# Fitting a nanobody to a lettuce protein

The starting design is a 115-residue nanobody that rests its three CDR loops and part of its framework against the helices and loops of its target, a bifunctional inhibitor/plant lipid transfer protein/seed storage helical domain-containing protein from Lactuca. All structures and outcomes here are computed, not measured.

Target: MNVPYVYGIAMILFGTLLLVKTQGGITSLYCDIEKLIPCLQYGDPAVRPPSRDSECCINIREQEPCLCMFWRDPEFQEEFDTPGALRVARFCRITLPNAAICG

Starting nanobody: QVQLQESGGGLVQAGGSLRLSCAASGSIADASSMTWYRQAPGKQREWVATMLRSGATGYASSVEGRFTLSRDNAKNTVYLQMNSLKPEDTAVYYCNLNKDGVKYWGQGTQVTVSS

Modelled complex:
């Protein structure tokens, strides 16, 4: 079975990676793209950069092991190669996914 | 390539409600994200809310519980329902669409909340 396959729902991998919550609130392997929504605001240079204790930084650090899985999803891949993503990575002290790391 | 037009702004008393619309000239179904920002005079632009293509939403803490995003893909329109409005919500509200790595902006709509 493939590592990115999804429990609780028969999911399809047609060049996209879909994450579906499969266990109630457990496991470091639980990946949730919705946790990264607070980080989208930093794509606007007029917004102050995230502090390390911001919701964005807390959540993206928690989700850091999942970032390659999100990066492989065509819906989200472009968000990881933006000035906003670089800004978040710098201020939250995380490593962004890219082909060298995730490929 | 995509034009956005906000509407629905206006003057409202504190405690009131407004619904903003952001109509797109093209499909919104394949956009990566759709975001509302606001900017008050003399202040930095502030993130308000974002909806991902999946329909998942996020809100700034200052508006959570009071503002609600929704969309109608058939009409290529995103809505921001704003309830329990406060004078500090007074700003120009901008709609933003992120599609194929390109960000599109509307011209903004004024919301004024009087005490």
């Amino acid at each position: 079975m493939n590592v990115p396959y999804v429990y609780g729902i028969a999911m399809i991998l047609f060049g996209t990676l879909l994450l579906v919550k499969t266990q109630g609130g457990i496991t470091s392997l639980y990946c949730d793209i919705e946790k990264l929504i607070p980080c989208l605001q930093y794509g606007d240079p007029a917004v102050r950069p995230p502090s390390r204790d911001s919701e964005c930084c807390i959540n993206i650090r928690e989700q850091e092991p999942c970032l390659c899985m999100f990066w492989r999803d065509p819906e989200f891949q472009e968000e990881f190669d933006t000035p906003g993503a670089l800004r978040v990575a710098r201020f939250c002290r995380i490593t962004l996914p890219n082909a060298a790391i995730c490929g | 390539q995509v034009q956005l037009q906000e509407s629905g702004g206006g003057l409202v008393q504190a405690g009131g409600s407004l619904r903003l619309s952001c109509a797109a000239s093209g499909s919104i179904a394949d956009a990566s994200s759709m975001t509302w920002y606001r900017q008050a005079p003399g202040k930095q632009r502030e993130w308000v809310a974002t909806m991902l293509r999946s329909g998942a939403t996020g809100y700034a803490s200052s508006v959570e519980g009071r503002f609600t995003l929704s969309r109608d893909n058939a009409k290529n329109t995103v809505y921001l329902q704003m309830n329990s409005l406060k004078p500090e919500d007074t700003a120009v509200y901008y709609c933003n669409l992120n599609k194929d790595g390109v960000k599109y902006w509307g011209q903004g709509t004024q919301v004024t909340v009087s005490s």

Numbering runs sequentially along each chain, without an antibody scheme. In the nanobody's CDR2, Thr50, Leu52, Arg53 and Ala56 lie against target Leu40, Ile37, Glu75 and Glu34, respectively. Ser32 in CDR1 hydrogen-bonds to target Glu78, and Asn98 in CDR3 to target Glu79. From the framework, Arg45 forms a salt bridge with target Asp44, while Trp47 covers target Ile37 and Gln41.

Each variant makes replacements in the parent, the best nanobody so far, and is compared with it.

## R53H

The predicted effect of R53H is weaker binding. The parent's Arg53 leans on target Glu75, whereas the variant cannot be placed reliably. Histidine, shorter and mostly neutral, may be a poorer partner for that acid.

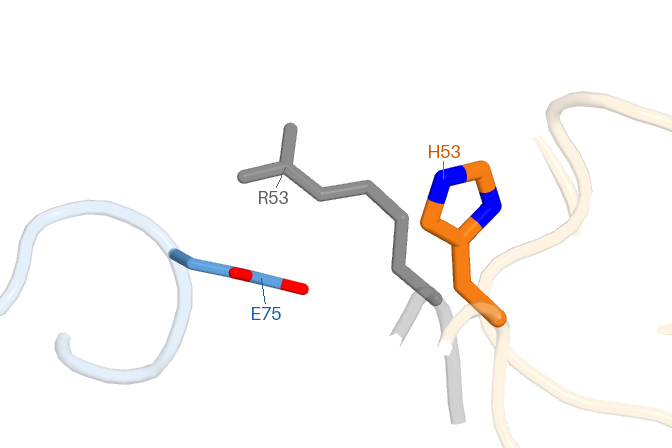
R53H beside target Glu75, with the old side chain gray, the new one orange and the target blue. These views use one predicted model apiece and draw its polar contacts as dashes; some don't hold up in repeat predictions, and the text doesn't count them.

## G58V

Per the model, G58V probably lowers affinity. Gly58 in CDR2 only grazes target Ile37, and with valine no convincing complex forms. The site may lack room for a branched side chain.

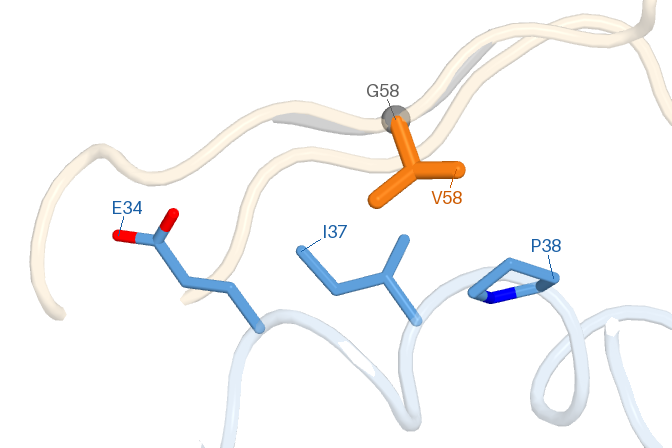
G58V laid onto the parent's pose, near target Glu34, Ile37 and Pro38.

## R53W and N98Q

With R53W and N98Q in place, predicted binding is worse than the parent's. The pair alters the partners of target Glu75 and Glu79, and the nanobody's position becomes uncertain. Neither replacement can be blamed alone.

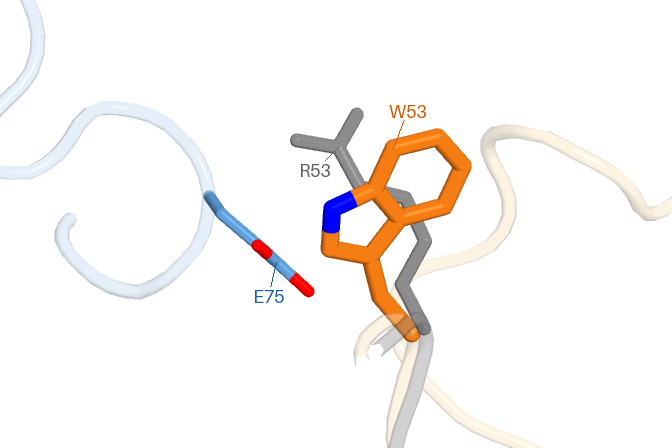
R53W laid onto the parent's pose, beside target Glu75.

## S32P and R53S

Together, S32P and R53S weaken modelled binding, leaving no clear docking arrangement. Proline lacks serine's hydrogen-bond donors for target Glu78, while serine lacks arginine's reach toward target Glu75. Either loss could matter.

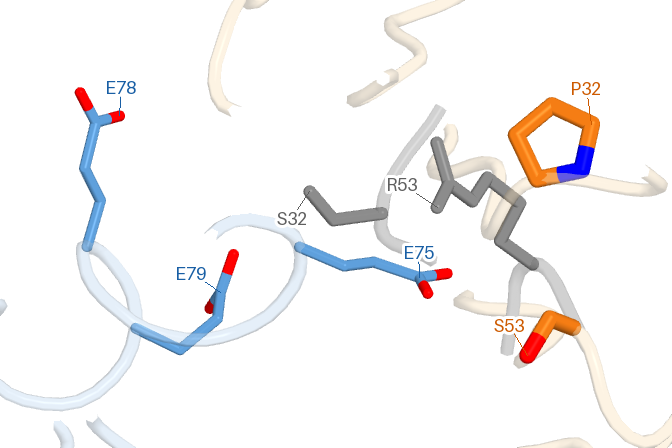
S32P and R53S with target Glu75, Glu78 and Glu79.

## T50V

In this model, T50V appears to leave binding about the same. Valine, similar in shape to threonine, still touches target Leu40, suggesting the hydroxyl is dispensable. Nanobody Ser33 gains a hydrogen bond to target Glu79, while nanobody Ser54 loses its backbone hydrogen bond to target Glu75. The parent stays.

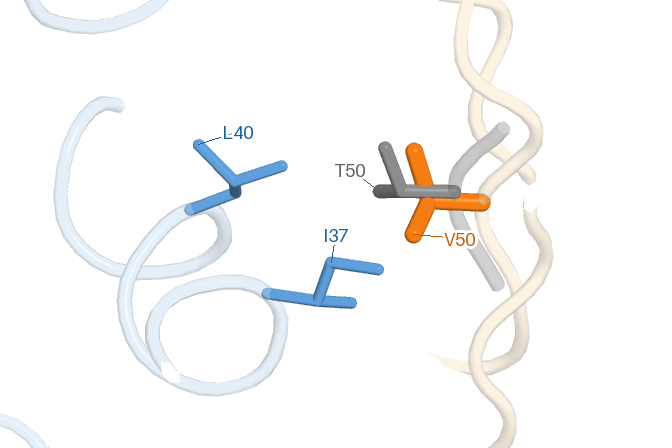
T50V with target Ile37 and Leu40.

## L52V

The expected effect of L52V is weaker binding. The parent's Leu52 makes a hydrophobic contact with target Ile37. Valine may fall short of it, though the variant's placement is too uncertain to tell.

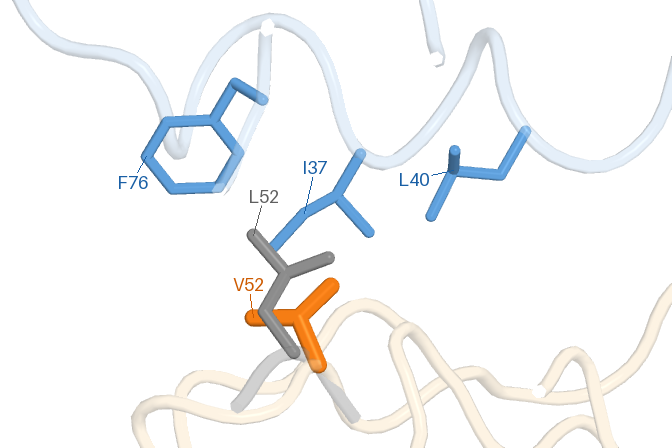
L52V with target Ile37, Leu40 and Phe76.

## L52Q and N98D

According to the model, L52Q with N98D probably reduces affinity, and no dependable complex emerges. Glutamine brings polarity to target Ile37, and aspartate puts a negative charge near target Glu79. Both are plausible costs, but they are not separated here.

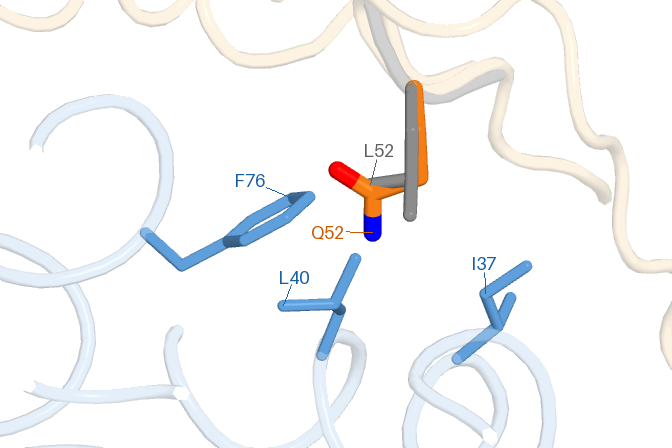
L52Q overlaid on the parent's pose, with target Ile37, Leu40 and Phe76.

## G101H

With G101H, the nanobody is predicted to engage the target less well. Gly101 in CDR3 just brushes target Glu78, and with histidine the fit is unresolved. So faint a contact does not explain the loss.

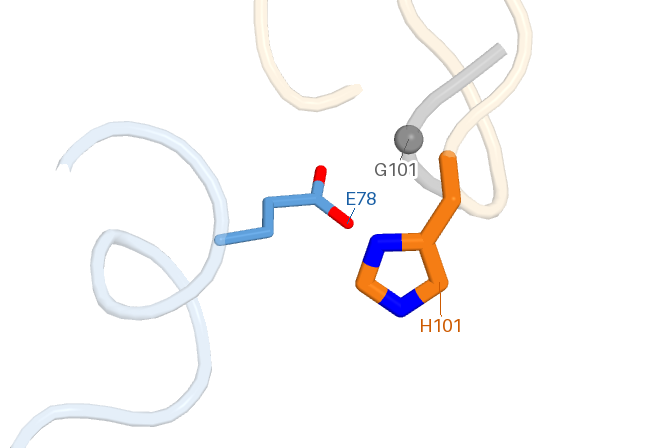
G101H overlaid on the parent's pose, near target Glu78.

## R53V and G101V

R53V and G101V weaken computed binding and leave the interface undefined. Losing arginine beside target Glu75 could be responsible, as could stiffening CDR3 near target Glu78.

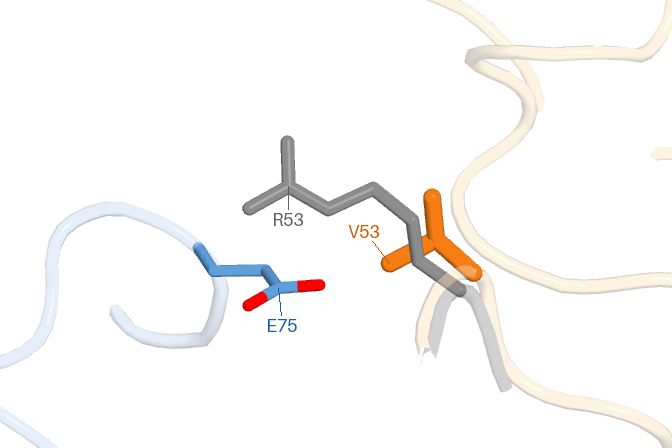
R53V beside target Glu75.

## G58L

In this model, G58L appears to make the nanobody a worse binder. Like valine, leucine gives no settled complex in place of glycine's light touch on target Ile37. Both results suggest a need for glycine's small size or backbone freedom.

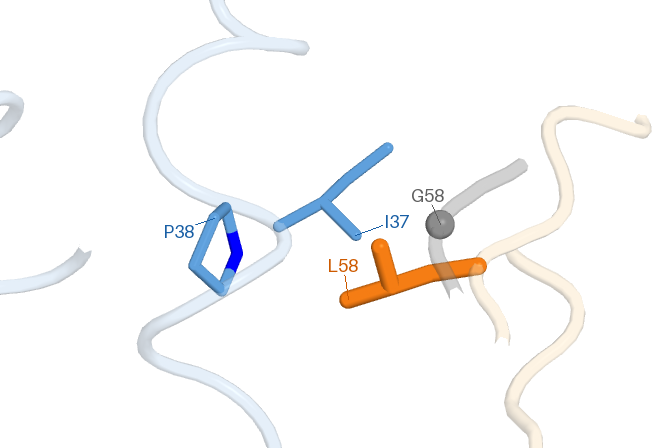
G58L with target Ile37 and Pro38.

## R53L

The predicted result of R53L is weaker binding. Leucine offers a hydrocarbon surface but no positive charge for target Glu75, and the variant finds no reliable position. Packing alone seems insufficient here.

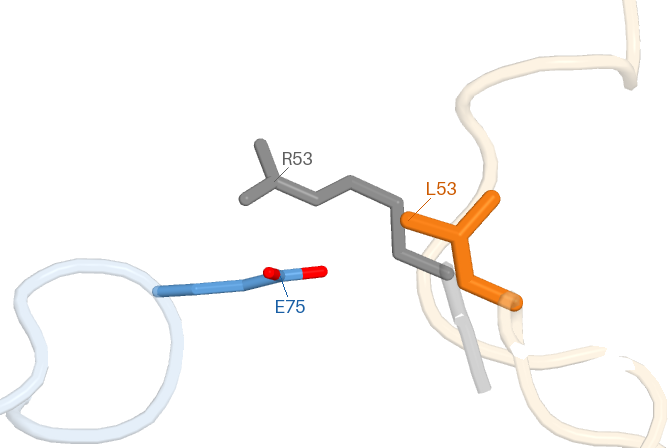
R53L beside target Glu75.

## S54D

Per the model, S54D probably lowers affinity. The parent's Ser54 has a backbone hydrogen bond to target Glu75, while the variant's contacts cannot be assigned. Aspartate may repel that same glutamate.

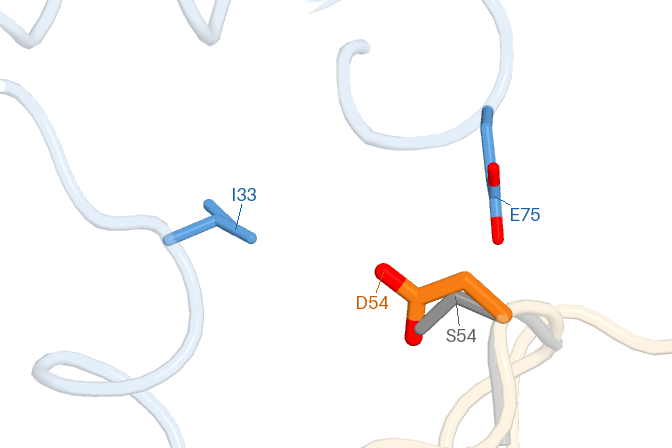
S54D laid onto the parent's pose, with target Ile33 and Glu75.

## T50S

With T50S in place, the target is predicted to be engaged better than by the parent. Serine keeps the contact with target Leu40, which nanobody Ser33 now joins, and nanobody Ser32 settles against target Glu78 and Glu79. Removing a methyl group may let CDR1 sit closer. This variant becomes the parent.

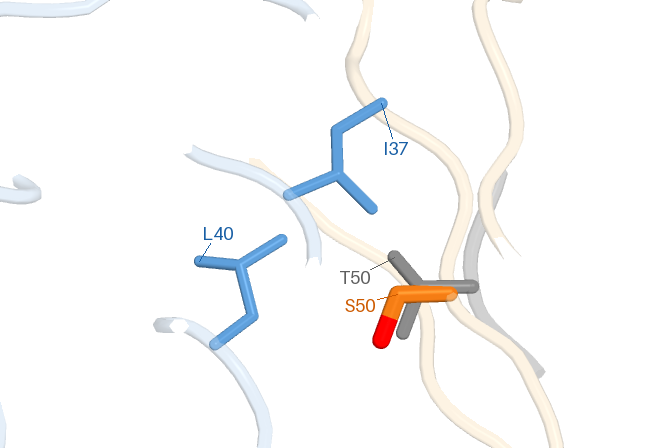
T50S with target Ile37 and Leu40.

## S50D and R53L

S50D and R53L greatly weaken predicted binding, and no trustworthy arrangement remains. In this parent, Arg53 touches target Glu75 and forms a salt bridge with target Glu78, which leucine cannot make. R53L was already unfavorable alone, and a charge against hydrophobic target Leu40 may add to the cost.

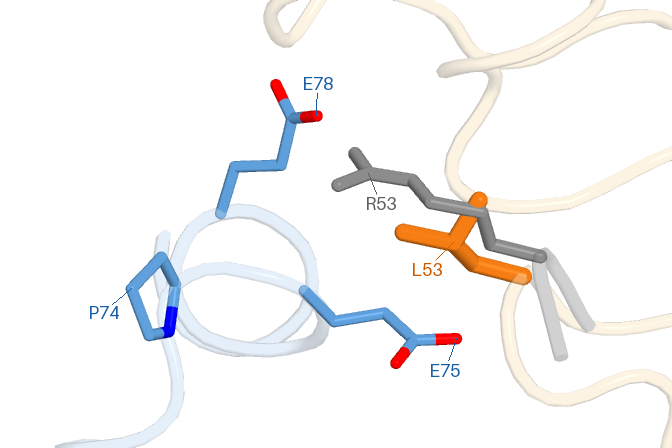
R53L laid onto the parent's pose, with target Pro74, Glu75 and Glu78.

## S32K

In this model, S32K appears to make the nanobody far better at binding. Where serine touched target Glu78 and hydrogen-bonded to target Glu79, lysine forms salt bridges with both. A long, positive side chain seems well matched to these neighboring acids.

Nanobody Lys103 also gains a hydrogen bond to the backbone of target Gly43. Nanobody Ser33 and Ser50 lose contact with target Leu40, and Ser33 gives up a hydrogen bond to target Glu79, but the gains apparently outweigh this. S32K is carried forward with T50S.

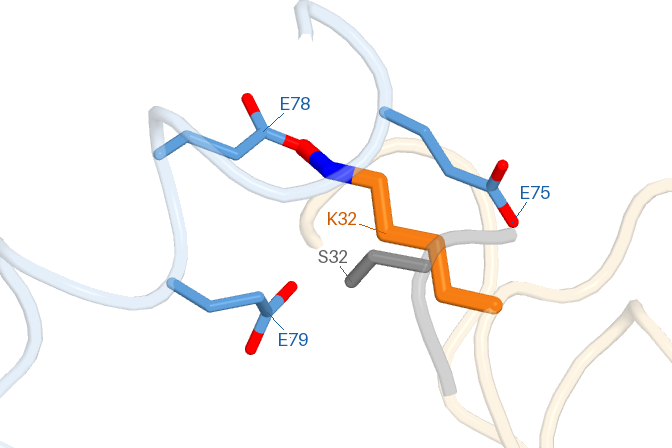
S32K with target Glu75, Glu78 and Glu79.

## A56D

The expected effect of A56D is much weaker binding. The parent's Ala56 rests against target Glu34, whereas the variant has no well-defined placement. Repulsion between aspartate and that glutamate is a likely reason.

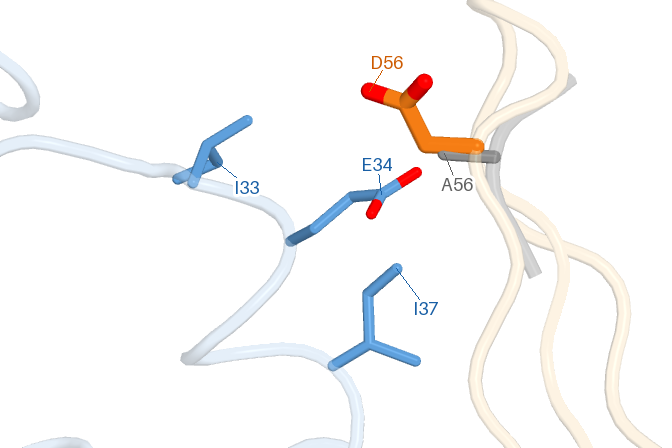
A56D overlaid on the parent's pose, with target Ile33, Glu34 and Ile37.

## L52I and D100E

Per the model, L52I with D100E probably boosts affinity. Isoleucine meets target Ile37 as leucine did, and CDR3 position 100 has no lasting target contact with either acid. The contacts do not explain the gain, and neither replacement can take sole credit. Both are kept.

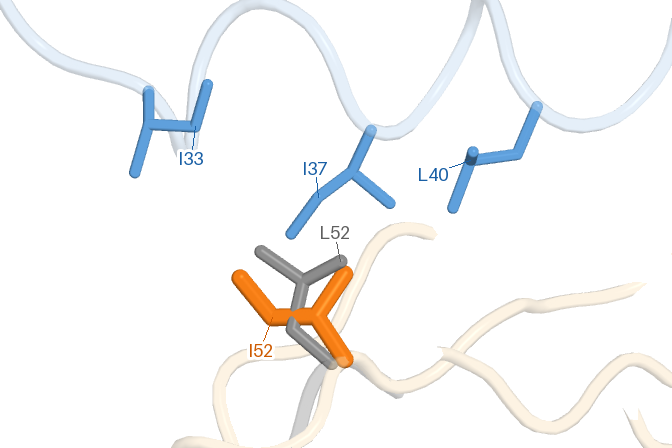
L52I with target Ile33, Ile37 and Leu40.

## The final design: S32K, T50S, L52I and D100E

The best design overall carries these four replacements and is predicted to bind far better than the start, with a confidently modelled interface.

Final nanobody: QVQLQESGGGLVQAGGSLRLSCAASGSIADAKSMTWYRQAPGKQREWVASMIRSGATGYASSVEGRFTLSRDNAKNTVYLQMNSLKPEDTAVYYCNLNKEGVKYWGQGTQVTVSS

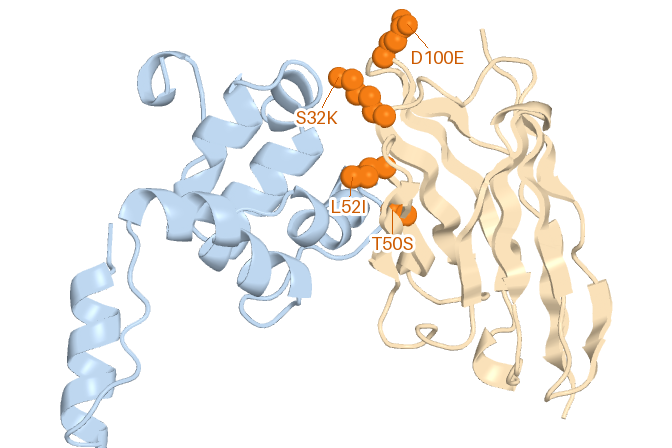
The final complex, with the target pale blue, the nanobody pale orange and the side chains that differ from the start as orange spheres.

## What this target wants

The predictions favor positive charges and hydrogen-bond donors facing the target's acids. Nanobody Lys32 pairs with target Glu78 and Glu79, nanobody Arg53 with target Glu75, and framework Arg45 with target Asp44. In CDR3, Asn98 hydrogen-bonds to target Glu79, and Lys103 to the backbone of target Gly43.

They also favor hydrophobic packing, with isoleucine or leucine at nanobody position 52 against target Ile37. The framework aromatics Tyr37, Trp47 and Trp105 cover the target's stretch from Pro38 to Val47. Small residues suit other parts of CDR2: serine at 50, alanine at 56 and glycine at 58.

The predictions discourage aspartate at nanobody positions 54 and 56, next to target glutamates, as well as shortening position 52 or adding bulk at 58 or 101. Every variant that replaces nanobody Arg53 fares worse in the model, so that arginine is worth keeping.